Changes to an antibody against a Demequina DUF222 protein

Our target was a DUF222 domain-containing protein from Demequina: MGLERTHREVIRLRAEYRQEPRAGALRLAQQLSWYSMELALAKQYDKSEQAWAEAFDVARHVLDEGGPTQYERTELIRIGVGAARAMRMVGLEAEATAVVEETELQYAKLVATAEDPTMVLAIRGAILGVRAEACREHGDRAGEIDVLCESVLEMLAGSEASPQIIGSMLRDPLRHLHDLLTEDAAR

Here is the starting antibody Fv, numbered sequentially along each chain: VH: QVQLVESGGGVVQPGRSLRLSCAASGFTFFLKSMHWVRQAPGKGLEWVAVIEADGGKKYSVDSVKGRFTISRDNSKNTLFLQMNSLRAEDTAVYYCAKQRSSRRKGYGLDVWGQGTTVTVSS VL: QSVLTQPPSVSAAPGQKVTISCSGSSSNIGSNGASWYQQLPGTAPKLLIYDNDERASGIPDRFSGSKSGTSTTLGITGLQTGDEADYYCGTWDSSLNAGVFGGGTKLTVL

In silico complex, binder last:
């Protein structure tokens, strides 16, 4: 079972983190978020919540001490997106929403300092994807359409430097949006 | 370490307003529901209000509805209680408290501040 | 007038055991996890027990909790003079959409 292997890796990375907190924080946070997902799938919900809480507490060291690199910030946002999905799966809606709001704040900081707009748009697509999923799960069709349109418009307004990469990112949101709009027409 | 520090208490006349603040540190504030609990002199604990992690859902005890508003600023790790139309019976020590878990089965306030005193007197 | 009912006081000698009861209803203790708090004189409350029977971090195992129906009980064994405090039960009330506490129990260690 992968749960025991993941737990041993958390223990190892926690020891490294304690010795050099800033250098070890990102890897430990990533491993804790993976461990939390495995715990949730194993229905160990209290331990899963504890692992997510530790992951975010550890991640604060990356955000607080001298600020993250652009790579570190993108990885923290990816951790947040994954966490929000897991939290909704187990009914922690307010927490998932708060996490998504934090990823939006980190995204705004990434935009303000980024030199590569394609990386920025990929991260934005991940955030908006989890917001659209939340709308779908709550039956908020109009909200889902609005978020998907926002995603498409931001990608279209994005960097001209990588049109092929941006085009590939547009495929899924455009297909989903098309399905929603044609579903209305077929009624 | 995990810490909550209240401020903003004082002596005020009935009908006036006060705003309490609670500075949080040592934990990921935006993940936690936060509470205000008060204790009148020589009396027991009275729950006042809660705000969920995202600031969306808020609940308060009936005696303060319409007069007190709980709010939070997750970017500043700060919880607030805006207290309007204060009455003598609002005189109490006001504690800020962190909810342990969002699961209702595990409800509990695991970290408390030292309290800030509000005295409503003419 | 508290939603949850506790005895106003209990007492026992050092080394003995006491229990403190807390009576509620189906909308609070019957449906939600109960918690217990210790308040030493002049200090903020401190969480002892959550989720009916789970000890908070750093709480010795001579403190215990249990729930039966709409009631919860705090047990303290091996009483020490430092246990002299006010004790409160608390939970969420789903019909009031509010947190609720008992009126408190003063423990005296004689």
């Amino acid at each position: 079972m992968g749960l025991e292997r993941t737990h041993r890796e958390v223990i190892r990375l926690r020891a490294e983190y304690r010795q050099e907190p800033r250098a070890g924080a990102l890897r430990l946070a990533q491993q804790l978020s993976w461990y939390s997902m495995e715990l949730a799938l194993a229905k160990q919900y209290d331990k899963s919540e504890q692992a997510w809480a530790e992951a975010f507490d550890v991640a604060r060291h990356v955000l607080d001490e001298g600020g993250p690199t652009q790579y570190e910030r993108t990885e923290l946002i990816r951790i947040g997106v994954g966490a929000a999905r897991a939290m909704r799966m187990v009914g922690l809606e307010a927490e998932a929403t708060a996490v998504v709001e934090e990823t939006e704040l980190q995204y705004a900081k990434l935009v303000a300092t980024a030199e590569d707009p394609t990386m920025v748009l990929a991260i934005r697509g991940a955030i908006l994807g989890v917001r659209a999923e939340a709308c779908r799960e709550h039956g908020d069709r109009a909200g889902e359409i609005d978020v998907l349109c926002e995603s498409v418009l931001e990608m279209l307004a994005g960097s001209e430097a990588s049109p092929q990469i941006i085009g590939s990112m547009l495929r899924d949101p455009l297909r989903h949006l098309h399905d929603l709009l044609t579903e209305d027409a077929a009624r | 370490q995990v810490q909550l520090v209240e401020s903003g208490g004082g002596v005020v006349q009935p009908g006036r307003s006060l705003r309490l603040s609670c500075a949080a540190s040592g934990f990921t504030f935006f993940l936690k529901s936060m509470h205000w609990v008060r204790q009148a002199p020589g009396k027991g604990l009275e729950w006042v209000a809660v705000i969920e992690a995202d600031g969306g859902k808020k609940y308060s005890v009936d005696s303060v509805k319409g007069r007190f508003t709980i709010s939070r600023d997750n970017s500043k790790n700060t919880l607030f209680l805006q207290m309007n139309s204060l009455r003598a019976e609002d005189t109490a020590v006001y504690y800020c408290a962190k909810q342990r878990s969002s699961r209702r089965k595990g409800y509990g306030l695991d970290v408390w501040g030292q309290g800030t005193t509000v005295t409503v007197s003419s | 007038q508290s939603v949850l009912t506790q005895p106003p006081s209990v007492s026992a000698a050092p080394g003995q055991k006491v229990t403190i009861s807390c009576s509620g209803s189906s909308s609070n203790i019957g449906s939600n996890g109960a918690s217990w708090y210790q308040q030493l004189p002049g200090t903020a409350p401190k969480l002892l027990i959550y989720d009916n029977d789970e000890r908070a971090s750093g709480i010795p195992d001579r403190f215990s909790g249990s729930k039966s129906g709409t009631s919860t009980t705090l047990g303290i064994t091996g009483l020490q003079t430092g246990d002299e405090a006010d004790y409160y039960c608390g939970t969420w009330d789903s019909s009031l959409n509010a947190g609720v506490f008992g009126g408190g129990t003063k423990l005296t260690v004689l």

Every structure and effect on binding that follows was computed rather than measured.

We begin with heavy-chain R103K, in CDR-H3, a mutant predicted to bind less avidly than the starting design. The arginine had rested against target Y45 and L92 and formed a salt bridge with D46. With lysine, the antibody could not be placed reliably, which suggested that positive charge alone was no substitute for arginine's broad, flat tip.

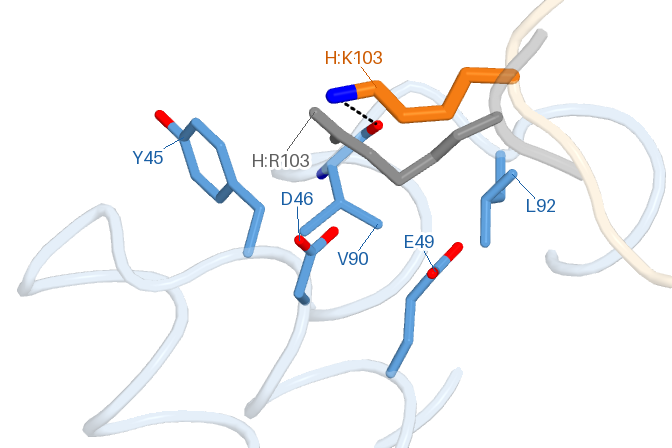
Heavy-chain R103K is shown with the old side chain in gray, the new in orange, and target residues including Y45, D46 and L92 in blue. Here and below, any dashes link polar atoms that lie close in one sampled model; only those that persist from model to model count as bonds in the text.

Grafting heavy-chain D54A onto the starting design loosened its predicted grip. This CDR-H2 aspartate had lain along a target helix, against A94, T97 and A98. Alanine may have been too short to cover that surface, though no dependable structure emerged to confirm it.

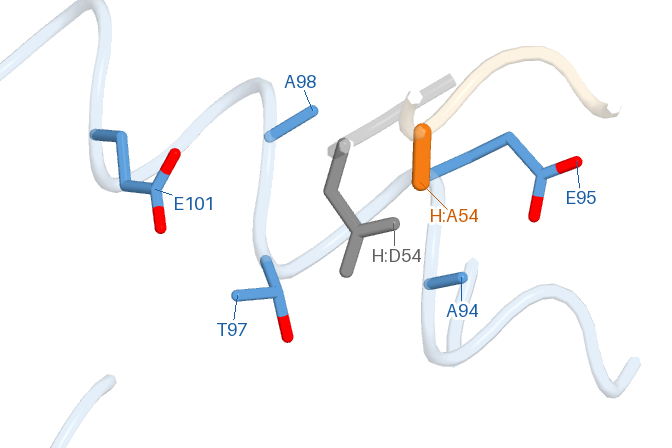
Heavy-chain D54A appears beside target A94, T97 and A98.

The heavy-chain G56K variant was expected to bind far more strongly than the start, and became the current lead. The glycine, also in CDR-H2, had made no lasting contact. Lysine only grazed target T97, and heavy-chain R103 lost its salt bridge to target D46, so the contacts did not explain the gain.

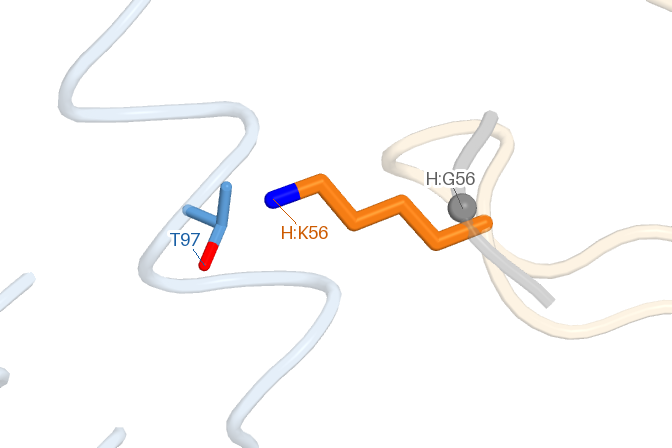
Heavy-chain G56K is drawn with target T97.

With heavy-chain T28Q, the antibody was predicted to bind far less readily than the current lead. In CDR-H1, the threonine had leaned on target F56 and hydrogen-bonded with D57 through both side chain and backbone. Glutamine gave no trustworthy arrangement, perhaps because its polar end reached too far for such a close fit.

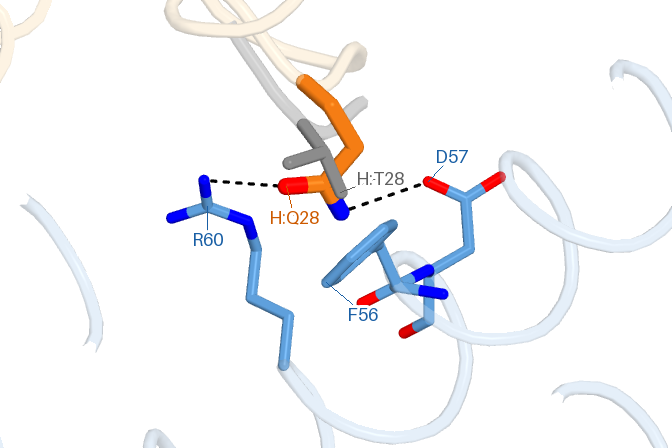
Heavy-chain T28Q is shown near target F56, D57 and R60.

Back in CDR-H3, heavy-chain S102M raised predicted binding and was carried forward. In the current lead, the serine had hydrogen-bonded with target E49 and E95. Methionine lay against both and against L92, so covering nonpolar surface was probably worth more than the hydroxyl's bonds. Next door, heavy-chain R103 left target Y45, settled against L92 and gained a salt bridge with E49.

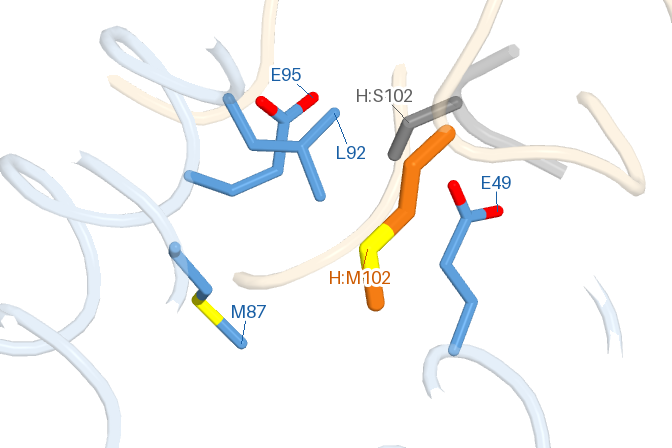
Heavy-chain S102M appears among target E49, M87, L92 and E95.

The heavy-chain K58T mutant was predicted to bind about as well as the current lead, and was not kept. Neither residue at this CDR-H2 position touched the target consistently, which probably explained why the lost charge mattered little.

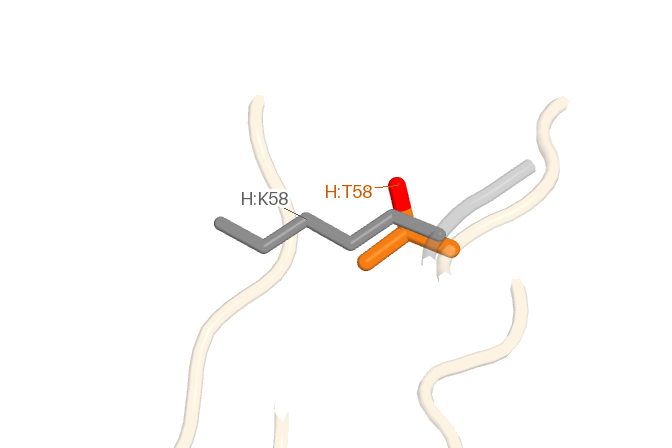
Heavy-chain K58T is shown with no target residue near enough to draw.

Adding heavy-chain F27R+R103N to the current lead greatly loosened its modelled grip. In CDR-H1, where phenylalanine had only brushed target D57 and R60, arginine engaged both and formed salt bridges with D57 and D64. But heavy-chain T28 lost its contact with target F56 and its backbone-mediated bonds with D57. In CDR-H3, asparagine gave up arginine's salt bridge to target E49 and hydrogen bond to the V90 backbone, and scarcely reached L92. The losses apparently outweighed the new bridges, though neither change could be blamed alone.

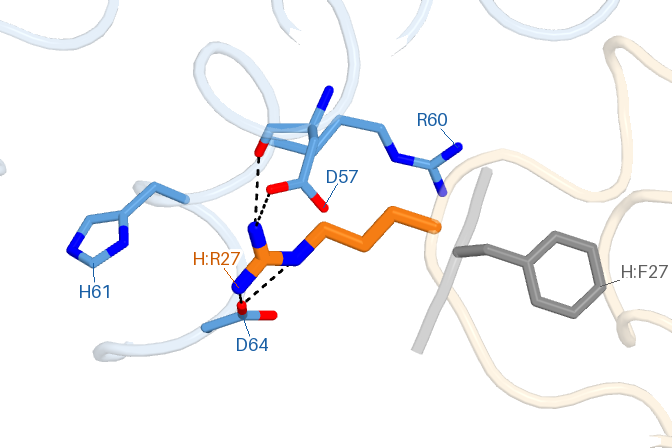
Heavy-chain F27R is drawn with target D57, R60, H61 and D64.

The heavy-chain F30S+A53K variant was expected to show far weaker binding than the current lead. The CDR-H1 phenylalanine had spanned target F56, A98, V99 and E102, while the CDR-H2 alanine sat against E95. No reliable complex emerged. Removing the ring may have left a hollow, lysine may have crowded the alanine's site, or both.

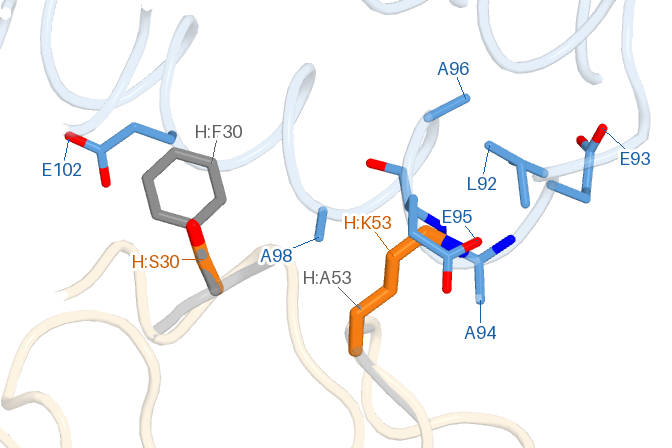
Heavy-chain F30S+A53K is laid onto the earlier design's pose, near target residues including E95, A98 and E102.

Carrying heavy-chain E52M+D54L, the antibody was predicted to bind far less readily than the current lead. Both CDR-H2 acids had touched target A94, and the aspartate also met T97 and A98. You might expect greasy side chains to suit those alanines, yet the variant's placement was uncertain. Shape or polarity may have mattered at either position.

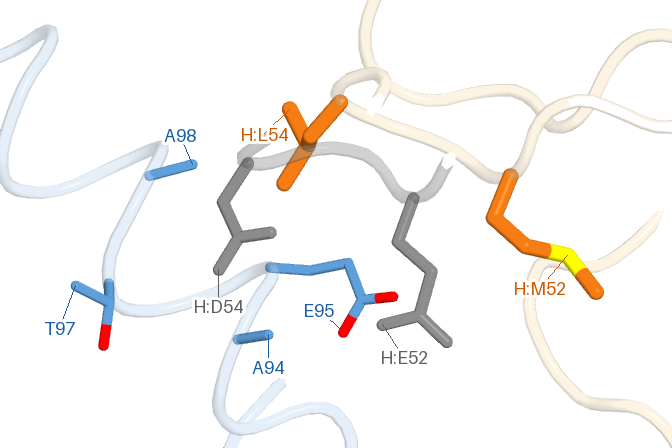
Heavy-chain E52M+D54L appears beside target A94, E95, T97 and A98.

In CDR-H1, heavy-chain L31T sharply lowered computed binding relative to the current lead. Leucine had reached target F56 and M87, whereas the shorter, more polar threonine kept only F56. Heavy-chain F30 also lost target F56, and heavy-chain T28 lost its bond to the target D57 backbone. The leucine therefore seemed to help seat its neighbours.

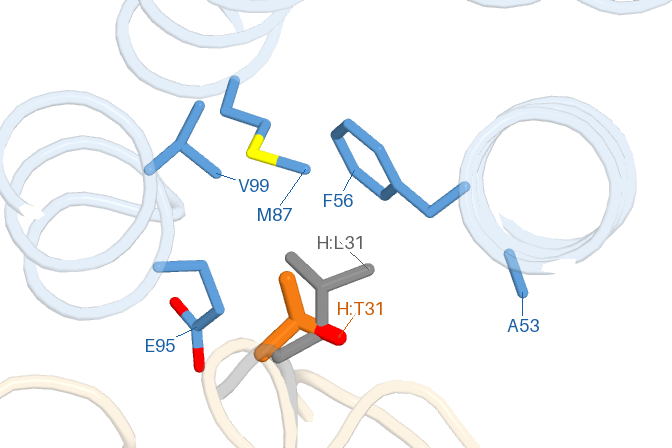
Heavy-chain L31T is shown with target residues including F56 and M87.

The mutant combining heavy-chain K32H + light-chain D51I was predicted to bind more avidly than the current lead, and replaced it. The CDR-H1 histidine only skimmed target A53, as lysine had. In CDR-L2, isoleucine met target D46, where aspartate had made no stable contact, and removing an acid near another acid may have eased repulsion. Elsewhere, heavy-chain T28 gained a hydrogen bond to the target F56 backbone, the heavy-chain R100 backbone bonded to target Q50, and heavy-chain M102 reached target M87. The credit could not be divided between the two changes.

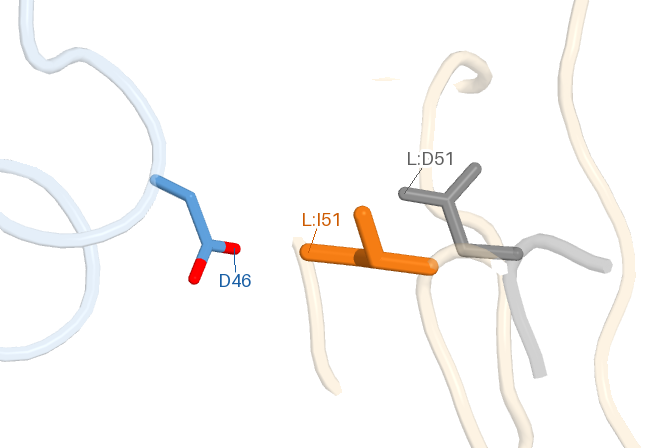
Light-chain D51I is drawn beside target D46.

Introducing heavy-chain F30T+D54L into the current lead greatly weakened its predicted hold. This removed both the ring that had bridged target F56, A98, V99 and E102 and the aspartate beside A94, T97 and A98. The resulting structure was too uncertain to read. Each position had figured in earlier losses, so either change could have been responsible.

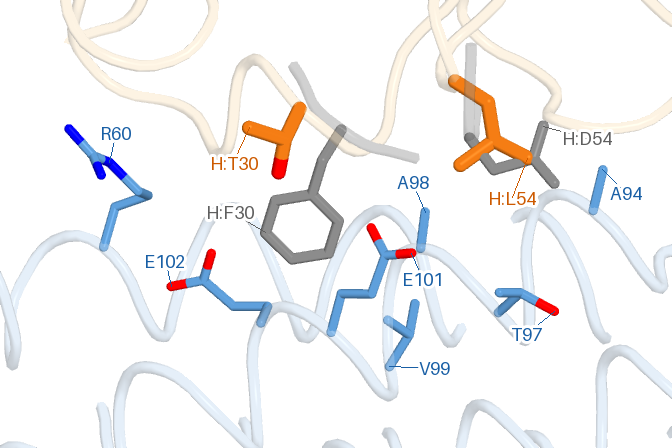
Heavy-chain F30T+D54L appears near target residues including A94, T97, A98, V99 and E102.

The heavy-chain T28N variant was expected to bind more weakly than the current lead. Asparagine kept threonine's contacts with target F56 and a hydrogen bond to D57, and added contact with R60. However, the backbone-mediated bonds with D57 disappeared, as did the bond from heavy-chain R100 to target Q50. Taken with glutamine, this suggested that threonine's compact, branched shape mattered beyond its polarity.

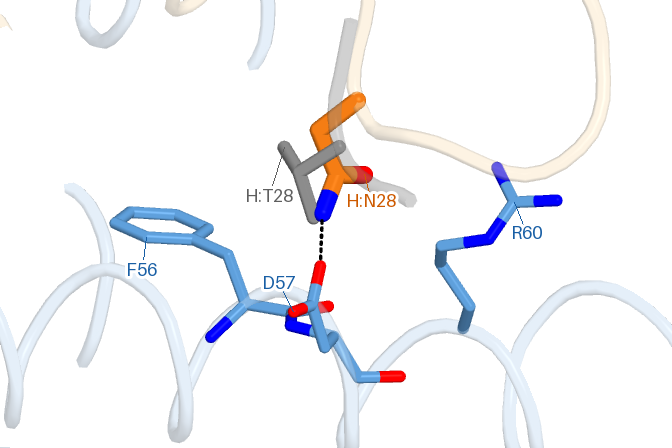
Heavy-chain T28N is shown with target F56, D57 and R60.

Given light-chain I51W, the antibody was predicted to bind much as before, and the current lead kept its isoleucine. Both side chains rested against target D46, although with tryptophan heavy-chain R100 lost its bond to target Q50. The site seemed to tolerate extra bulk without rewarding it.

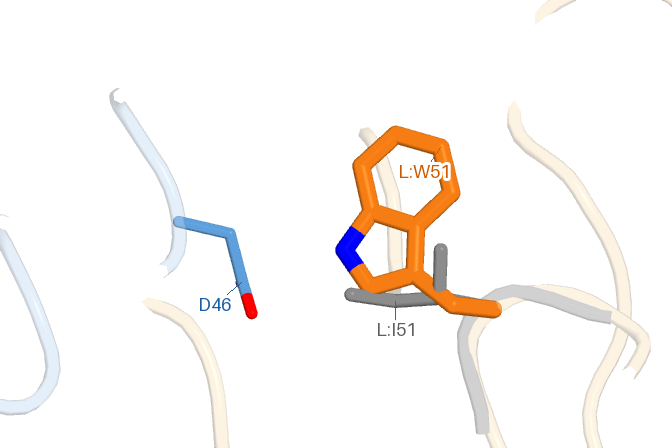
Light-chain I51W appears next to target D46.

In CDR-H3, heavy-chain M102H lowered predicted binding far below that of the current lead. Methionine had contacted target E49, M87, L92 and E95, with its backbone bonded to E49. Histidine retained only L92 and E95. Heavy-chain L31 gained contact with target A53, but heavy-chain R100 lost its bond to target Q50. A rigid, polar ring probably could not follow this surface as flexible methionine had.

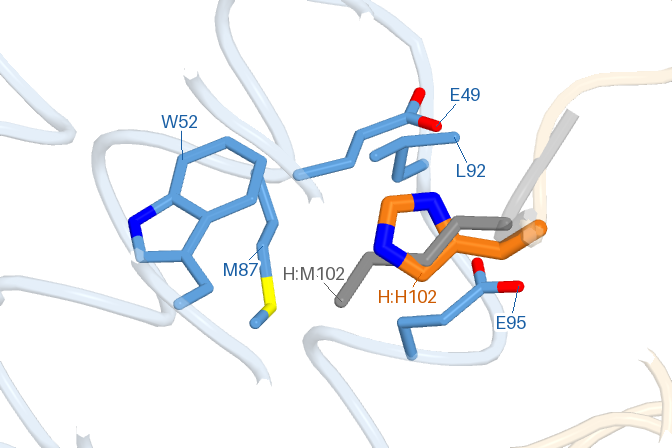
Heavy-chain M102H is drawn among target E49, W52, M87, L92 and E95.

The best design overall thus carried heavy-chain K32H+G56K+S102M and light-chain D51I. It was predicted to bind far better than the start, and its interface was modelled with confidence.

Here is its sequence: VH: QVQLVESGGGVVQPGRSLRLSCAASGFTFFLHSMHWVRQAPGKGLEWVAVIEADGKKKYSVDSVKGRFTISRDNSKNTLFLQMNSLRAEDTAVYYCAKQRSMRRKGYGLDVWGQGTTVTVSS VL: QSVLTQPPSVSAAPGQKVTISCSGSSSNIGSNGASWYQQLPGTAPKLLIYINDERASGIPDRFSGSKSGTSTTLGITGLQTGDEADYYCGTWDSSLNAGVFGGGTKLTVL

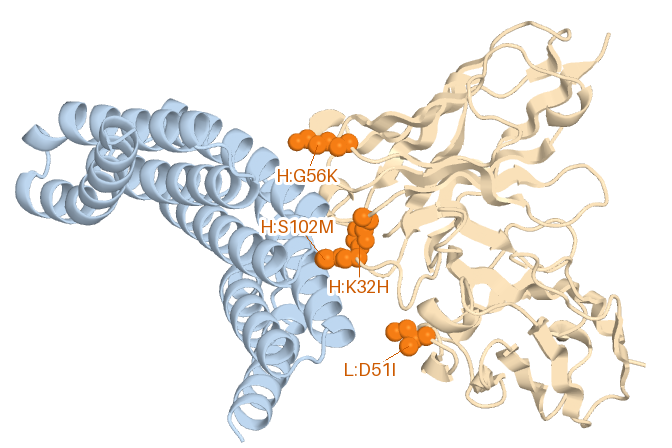
The whole final complex is shown with the target in pale blue, the antibody in pale orange, and side chains that differ from the start as orange spheres.

So what did this target want from a binder? Around target F56 and D57, the predictions favored a compact hydrogen-bonding side chain at heavy-chain T28, with substantial hydrophobic ones at heavy-chain F30 and L31. Along the target helix from A94 to A98, they favored keeping heavy-chain E52, A53 and D54. The evidence for heavy-chain F30, E52 and A53 came only from paired changes.

Around target E49, M87 and L92, they favored flexible, nonpolar heavy-chain M102 next to R103, whose arginine supplied a salt bridge. Near target D46, which paired with heavy-chain R100, either isoleucine or tryptophan served at light-chain position 51, both tested alongside heavy-chain H32. Lysine was strongly preferred to glycine at heavy-chain position 56, for reasons that remained unclear.

On the heavy chain, the predictions argued against amides at position 28, smaller polar residues at 30 and 31, alanine or leucine at 54, histidine at 102 and replacing the arginine at 103. They also gave no reward for new salt bridges that came with the loss of these central contacts.